Minibinder mutations against cytochrome c oxidase subunit VIb

Target, cytochrome c oxidase subunit VIb from leotiomyceta: MGLFSSSQTQTKPPQPEASKDGGFIAPDRTARAQCWEGRDAFFACLEKNGIIDSVREDKKAREQCAPELAQFEKTCASSWVTYFKKRRVMEYQRDLTIKKLSAQGVQGQP

Starting binder: NMTMNELFFEALRLATEELRREGRIRSRQDVIALFEYVMEVFAGDPDFDPEEARRRFRRLLAQ

The two are predicted to dock like this:
């Protein structure tokens, strides 16, 4: 069938461009910016939907944020998608600790 | 308890493993290029110590 069904396939994230022998070439600044934009858009959607840990709540993230997740996965290599999801949780926990310490009158600086 | 430099090397490890599985690490130069790319990704993080990351990376290459 038509364009709708065919265009919904799960494709692999864009890979960094390979050198002539198949080695690694770093993404340029445009490719990196696209990955970061996809990341930020997905994380904004998670925030709107009250999702903190999108790895643990993967089903909810896919249900509520499907277009944003698809774009994030399209623009970033899988390793970076995994890394950024995990880092978001760690940063959230760190921010909670800083807020608790600030409320007690203690600076939460490392 | 992970420091920003520990997070840097976790990101580097994940990216290296992915690229090795895909056959995209063809020479030492590919590992160096990947390291420099991850350095650029972390450059804006205020707790990241780039000189320590370079020292540790050089020791890993020597192994």
């Amino acid at each position: 069938m038509g364009l709708f069904s065919s265009s919904q396939t799960q494709t692999k994230p864009p890979q960094p461009e390979a050198s002539k022998d198949g080695g690694f070439i770093a993404p340029d600044r445009t490719a990196r910016a696209q990955c970061w934009e996809g990341r930020d858009a997905f994380f904004a959607c998670l925030e709107k939907n009250g999702i903190i840990d999108s790895v643990r709540e993967d089903k909810k993230a896919r249900e509520q944020c499907a277009p944003e997740l698809a774009q994030f996965e399209k623009t970033c290599a899988s390793s970076w998608v995994t890394y950024f999801k995990k880092r978001r949780v760690m940063e959230y926990q760190r921010d909670l600790t800083i807020k608790k310490l600030s409320a007690q009158g203690v600076q939460g600086q490392p | 308890n992970m420091t920003m430099n520990e997070l840097f090397f976790e990101a580097l490890r994940l990216a290296t493993e992915e690229l090795r599985r895909e056959g995209r690490i063809r020479s030492r130069q590919d590992v160096i290029a990947l390291f420099e790319y991850v350095m650029e990704v972390f450059a804006g993080d205020p707790d990241f110590d780039p000189e320590e990351a370079r020292r540790r990376f050089r020791r890993l290459l020597a192994q």

All structures and binding effects described here were computed, not measured.

Candidate 1. The starting binder, the first reference, received Ala15→Tyr, Arg26→Met, Leu34→Asp and Phe42→Trp. On the target, Ala15 had grazed Ser79, Arg26 had lain along Asp21–Gly23, Leu34 had touched Phe24, and Phe42 had met Tyr83. The set was predicted to diminish binding sharply. No reliable pose emerged, and no single mutation could be blamed.

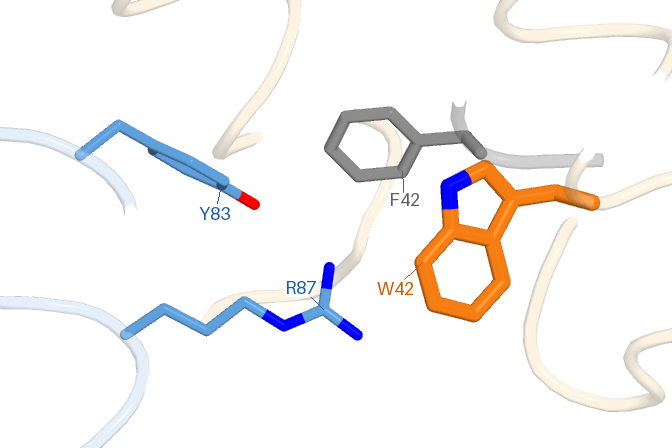
Binder Phe42→Trp, overlaid on the reference pose near target Tyr83 and Arg87, with the old side chain gray, the new one orange and target residues blue. Only one of the repeated predictions is pictured each time, with dashes for its possible hydrogen bonds; the text follows the consensus of the predictions, so the two can differ.

Candidate 2. Tyr37→Glu replaced a ring on the binder's second helix that contacted target Phe24, Ala26, Pro27, Arg32 and Trp80. It came out far behind in the prediction, with no dependable placement. A smaller, charged side chain probably could not cover this largely nonpolar patch.

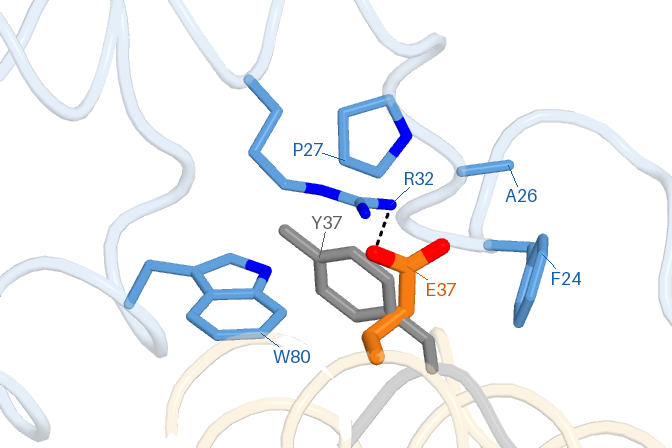
Binder Tyr37→Glu with target Phe24, Ala26, Pro27, Arg32 and Trp80.

Candidate 3. Ala33→Val enlarged a second-helix residue resting on target Phe24. Predicted binding diminished. Valine kept that contact, leaving the loss unexplained, though its branched side chain generally suits helices less well.

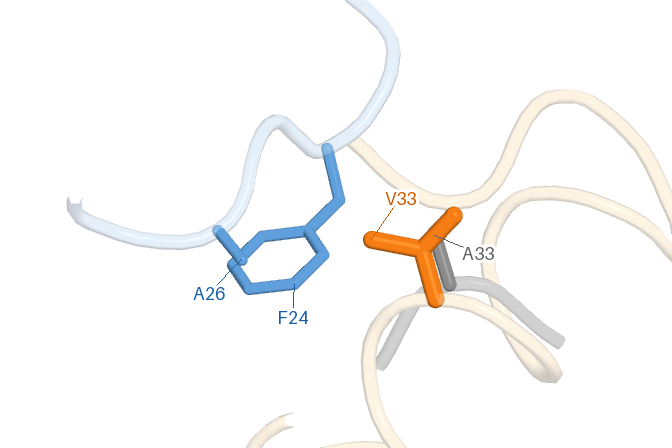
Binder Ala33→Val with target Phe24 and Ala26.

Candidate 4. Ala11→Lys altered a first-helix position facing target Trp80 and Tyr83. The candidate fell far behind in the prediction and had no trustworthy pose. A long, charged chain may have been hard to accommodate against these rings.

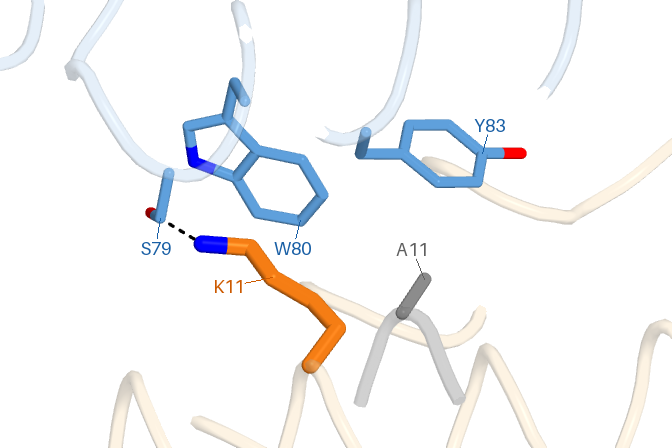
Binder Ala11→Lys with target Ser79, Trp80 and Tyr83.

Candidate 5. Leu19→Phe, Arg26→Glu, Leu34→Tyr and Asp45→Ile were combined. Both leucines had touched target Phe24, Arg26 had hydrogen-bonded to the target's Asp21 backbone, and Asp45 had paired with target Arg87. Together they were predicted to diminish binding greatly. The pose was uncertain, although placing glutamate near target Asp21 may have contributed.

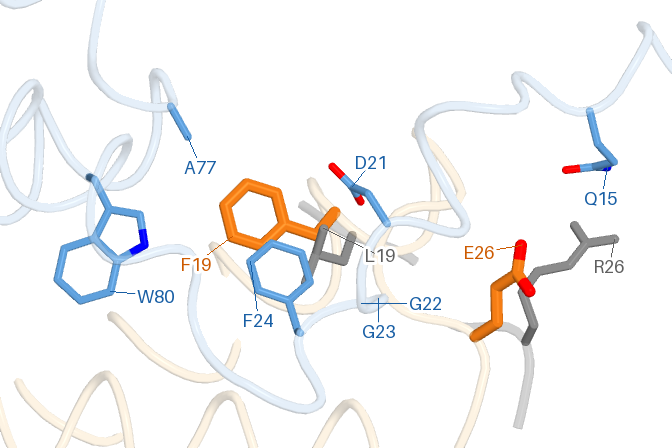
Binder Arg26→Glu and Leu19→Phe with target residues including Asp21–Phe24, Ala77 and Trp80.

Candidate 6. Asp45→Val changed the binder loop residue that formed a salt bridge with target Arg87. This came out far behind in the prediction. Valine only brushed target Arg87 and Glu91, and a new contact between binder Val41 and target Phe84 apparently could not offset the lost charge pair.

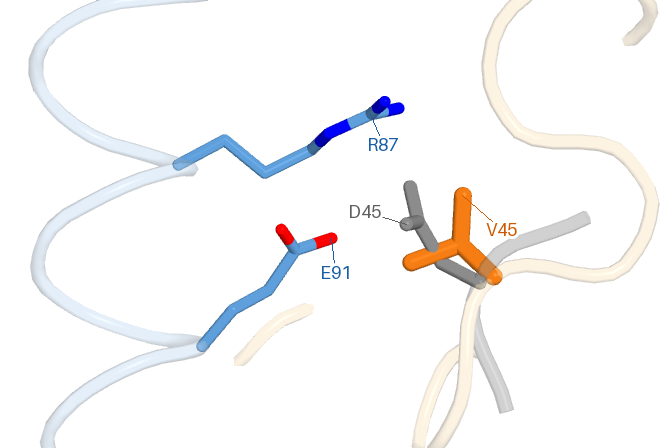
Binder Asp45→Val near target Arg87 and Glu91, with the old binder overlaid on the new pose.

Candidate 7. Phe42→Met exchanged the second-helix ring touching target Tyr83 for a flexible chain. The mutation was predicted to diminish binding. Methionine still reached Tyr83, but binder Glu18 lost hydrogen bonds to target Ser78 and Ser79, and binder Asp45 neared the like charge of target Glu91. The ring may have steadied the wider interface.

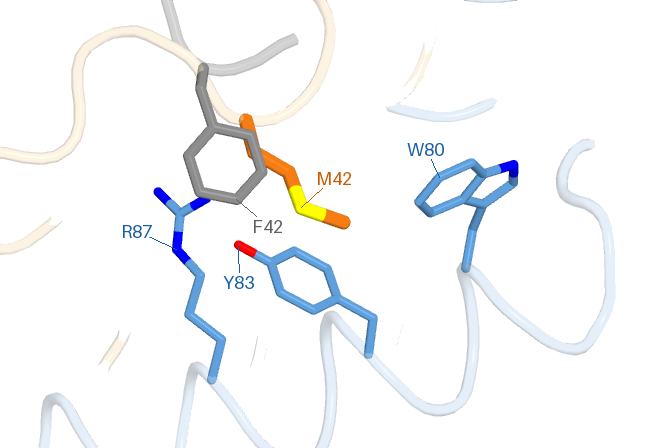
Binder Phe42→Met with target Trp80, Tyr83 and Arg87.

Candidate 8. Glu18→Arg reversed a first-helix charge that hydrogen-bonded to the target's Ser78 and Ser79 backbone and Ser79 side chain. The prediction put it far behind, without a credible pose. A carboxylate can accept hydrogen bonds at the start of a target helix, a role arginine probably could not fill.

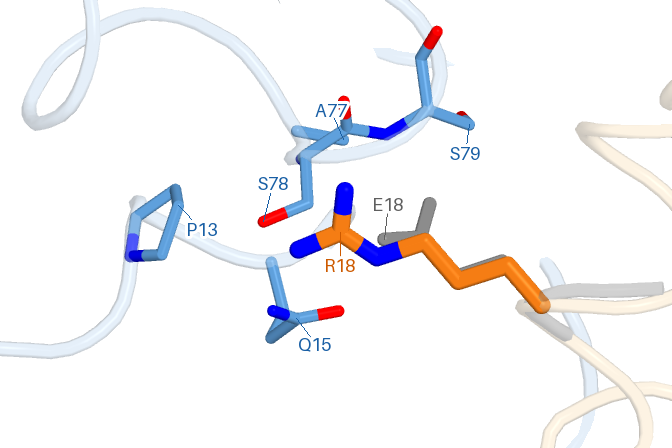
Binder Glu18→Arg, overlaid on the reference pose, with target residues including Ala77, Ser78 and Ser79.

Candidate 9. Leu14→Gln made a first-helix contact with target Ser79 and Tyr83 polar. Predicted binding diminished steeply, and the complex could not be modelled reliably. With alanine at position 11, the binder may have depended on this leucine for packing.

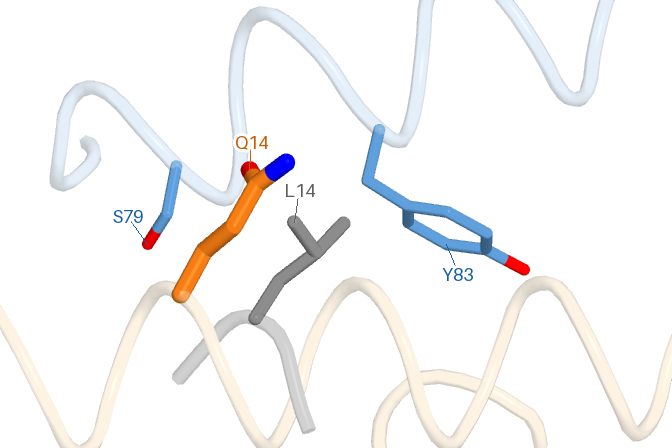
Binder Leu14→Gln with target Ser79 and Tyr83.

Candidate 10. Ala11→Asp, Leu14→His, Leu19→Val and Asp45→Gln changed residues that had met, respectively, the target's Trp80 and Tyr83, Ser79 and Tyr83, Phe24, and Arg87. The combination came out far behind in the prediction. No convincing pose remained. Placing a charge against the rings and neutralizing position 45 were both plausible causes.

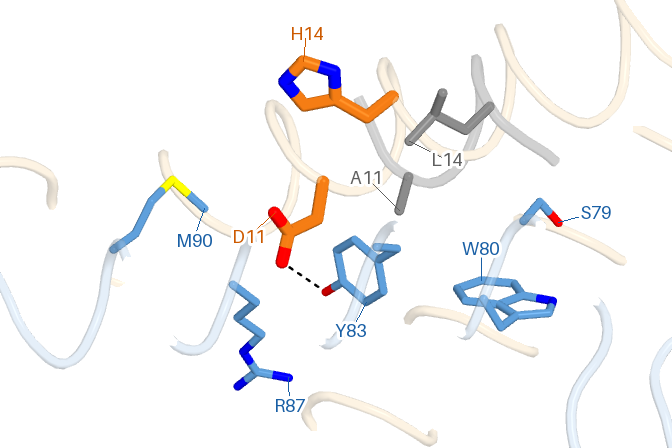
Binder Ala11→Asp and Leu14→His with target Ser79, Trp80, Tyr83, Arg87 and Met90.

Candidate 11. Leu7→His, Ala11→Lys, Leu14→Ala and Arg24→Lys came together. Leu7 had touched target Met90, Ala11 and Leu14 had shared target Tyr83, and Arg24 had hydrogen-bonded to the target's Gly22–Phe24 backbone. Binding was predicted to diminish heavily. The pose was again unresolved, and Lys11 alone had sufficed for such a loss in candidate 4.

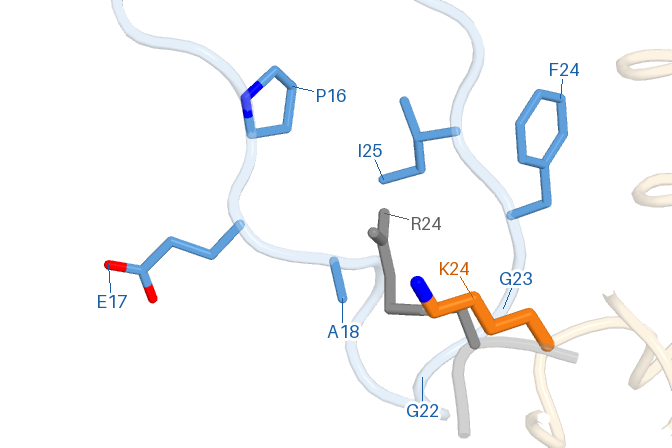
Binder Arg24→Lys with target residues including Gly22, Gly23 and Phe24.

Candidate 12. Asp30→Gln altered a second-helix residue that lay against target Gly23 and Phe24 and hydrogen-bonded to the latter's backbone. It landed far behind in the prediction, with no secure pose. Glutamine may have been too long for a position so near the target loop.

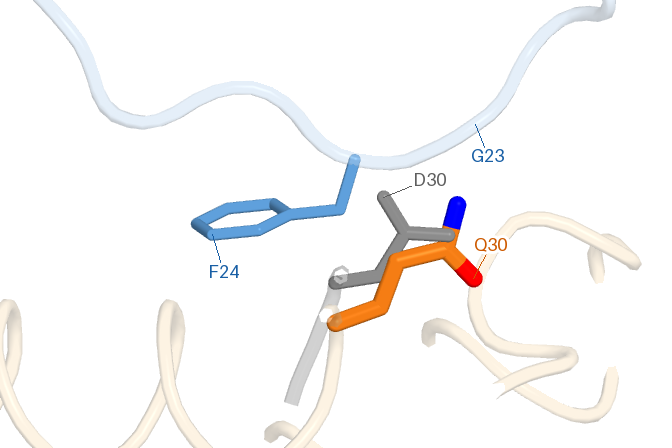
Binder Asp30→Gln with target Gly23 and Phe24.

Candidate 13. Ala11→His replaced the methyl group facing target Trp80 and Tyr83. It was predicted to boost binding and became the reference. Histidine kept both contacts, reached target Ser79 and hydrogen-bonded to its backbone. Elsewhere, binder Val41 gained a contact with target Trp36, while binder Glu18 packed less against Ser79. A compact, potentially neutral ring offering a hydrogen bond probably suited this site better than lysine had.

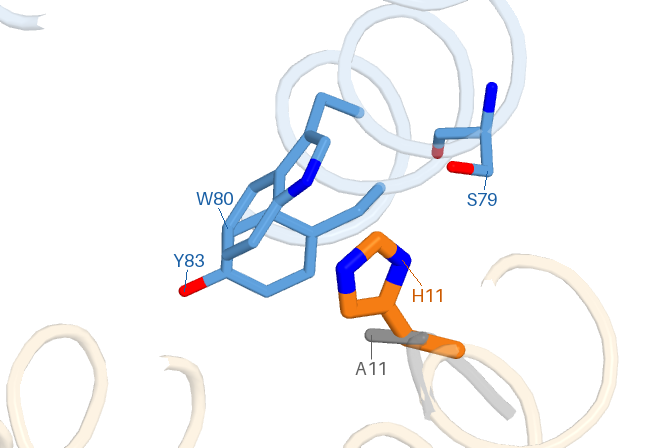
Binder Ala11→His with target Ser79, Trp80 and Tyr83, with the old binder overlaid on the new pose.

Candidate 14. His11→Ile, Asp30→Trp, Glu40→Trp and Asp47→Trp were applied. His11 and Asp30 had hydrogen-bonded to the target backbone, while Glu40 and Asp47 had formed salt bridges with target Arg32 and Arg94. The set came out far behind in the prediction. The pose shifted and those polar interactions vanished. New packing, including binder Trp40 against target Lys12–Pro14, apparently did not compensate.

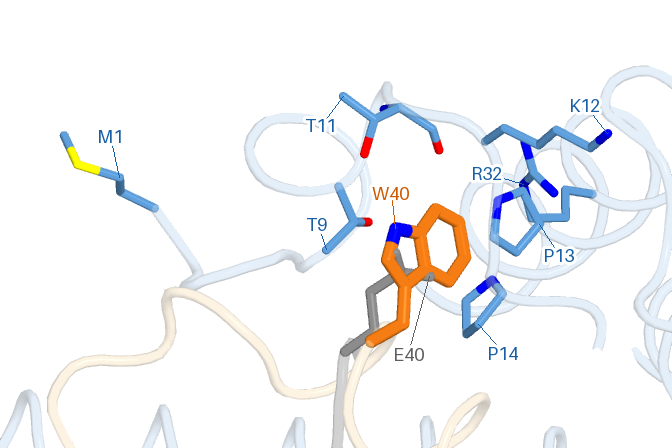
Binder Glu40→Trp with target residues including Lys12, Pro13, Pro14 and Arg32.

Candidate 15. Glu10→Asp, Leu14→Arg, Leu19→Asn and Asp30→Ser were combined. In the reference, Glu10 had paired with target Lys86, Leu14 had only skimmed target Ser79, and Leu19 and Asp30 had touched target Phe24. The candidate came out ahead in the prediction and became the reference, with all four mutations carried forward. Asp10 kept the salt bridge, Asn19 stayed on Phe24, and Arg14 reached target Thr82 despite Lys86's nearby positive charge. Binder Ser30 and Ser27 now hydrogen-bonded to target Asp21, while binder Arg24 lost its bonds to target Gly22 and Gly23. This rearranged grip may have helped, but no mutation was isolated.

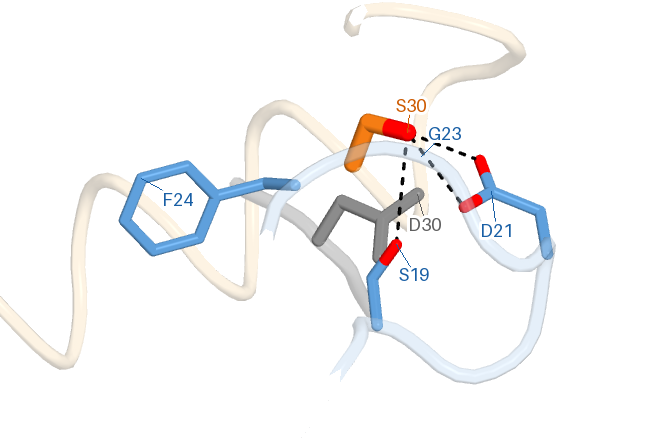
Binder Asp30→Ser with target Ser19, Asp21, Gly23 and Phe24.

Candidate 16. Arg24→Ser shortened a binder loop residue whose backbone hydrogen-bonded to that of target Phe24. Predicted binding was essentially unchanged, and the reference stood. The bond persisted, presumably because it needed no particular side chain.

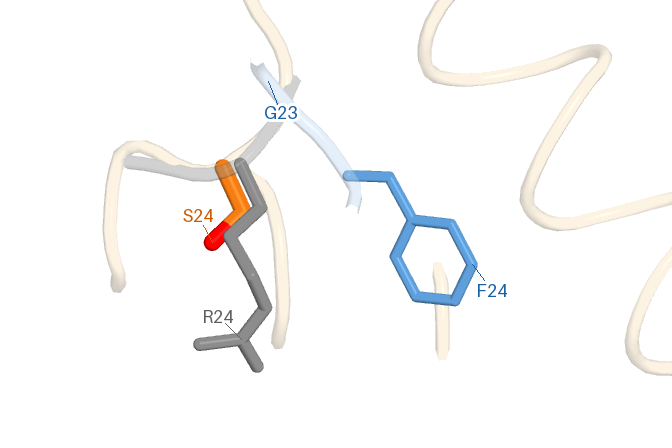
Binder Arg24→Ser with target Gly23 and Phe24.

Candidate 17. Arg26→Met removed the charge from a binder loop residue lying along target Asp21–Gly23. It came out behind in the prediction. Methionine moved onto target Phe24, which lost its contact with binder Asn19 and its backbone bond to binder Arg24. Although other hydrogen bonds formed, arginine probably held the loops together better, perhaps through attraction to Asp21.

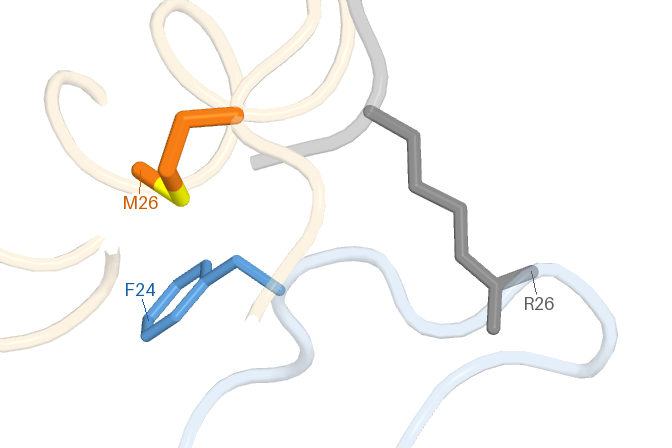
Binder Arg26→Met near target Phe24, with the old binder overlaid on the new pose.

Candidate 18. Arg24→Tyr put a ring on the residue making the backbone bond to target Phe24. The candidate drew roughly level in the prediction, so the reference was kept. The same bond remained, again suggesting that this side chain mattered little.

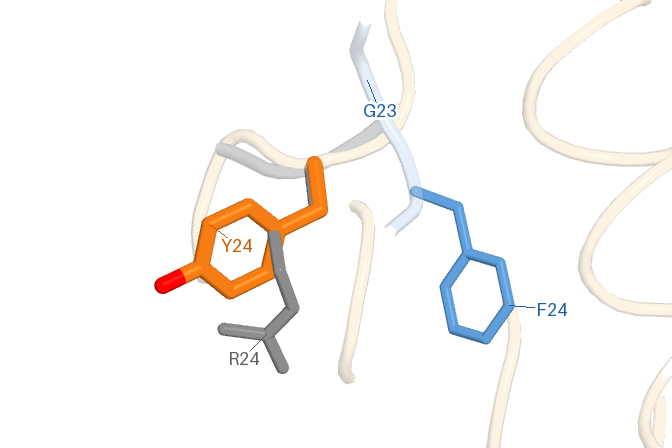
Binder Arg24→Tyr with target Gly23 and Phe24.

Candidate 19. Arg14→Phe, Glu18→Gln, Asn19→Tyr and Val41→Thr changed residues that had contacted, respectively, target Thr82, Ala77–Ser79, Phe24 and Trp80. The set was predicted to diminish binding markedly. Most contacts survived, including hydrogen bonds from Gln18 to both target serines, so the cause was unclear. Losing the charge at 18 or placing a hydroxyl beside Trp80 may have contributed.

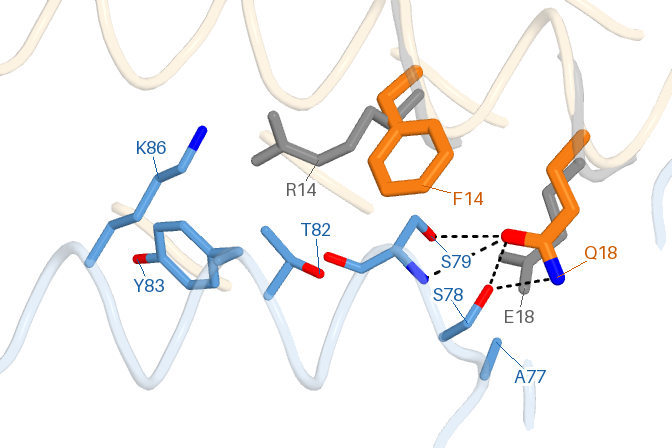
Binder Glu18→Gln and Arg14→Phe with target Ala77, Ser78, Ser79, Thr82, Tyr83 and Lys86.

Candidate 15 was the best overall, far ahead of the start in the prediction and with a confidently modelled interface. It carried Glu10→Asp, Ala11→His, Leu14→Arg, Leu19→Asn and Asp30→Ser.

Final binder: NMTMNELFFDHLRRATEENRREGRIRSRQSVIALFEYVMEVFAGDPDFDPEEARRRFRRLLAQ

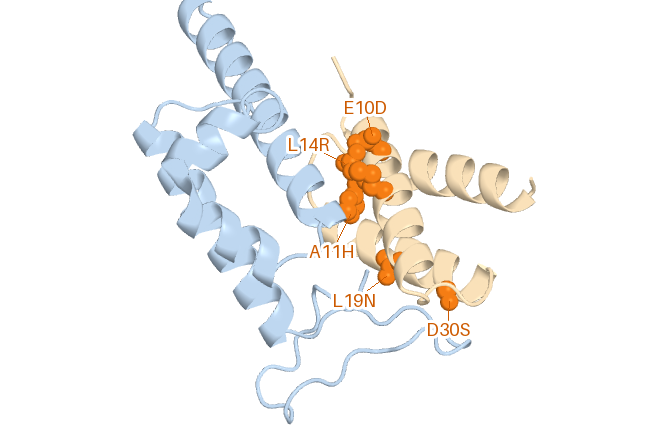
The final complex, with the target pale blue, the binder pale orange and side chains differing from the start as orange spheres.

The predictions favored a binder that covered the target's Phe24, Trp80 and Tyr83 and surrounded them with polar contacts. On the binder, that meant tyrosine at 37, phenylalanine at 42 and histidine at 11, with nonpolar Leu7, Leu34, Val38 and Val41 completing the modelled packing. Glu18 suited the target's Ser78 and Ser79, and Asp45 suited its Arg87, while binder Asp10 and Asp47 paired with target Lys86 and Arg94. Along the target's Asp21–Phe24 loop, the predictions favored binder Arg26 and short residues at 30 and 33, whereas position 24 finally tolerated both small and large side chains.

The changes to avoid, according to the predictions, were lysine at binder position 11, arginine at 18, longer or bulkier residues at 30 and 33, loss of the rings at 37 and 42, and loss of the charges at 26 and 45. Position 14 appeared to depend on its surroundings, since glutamine fared poorly alongside Ala11 but arginine was accommodated alongside His11 and the other final mutations.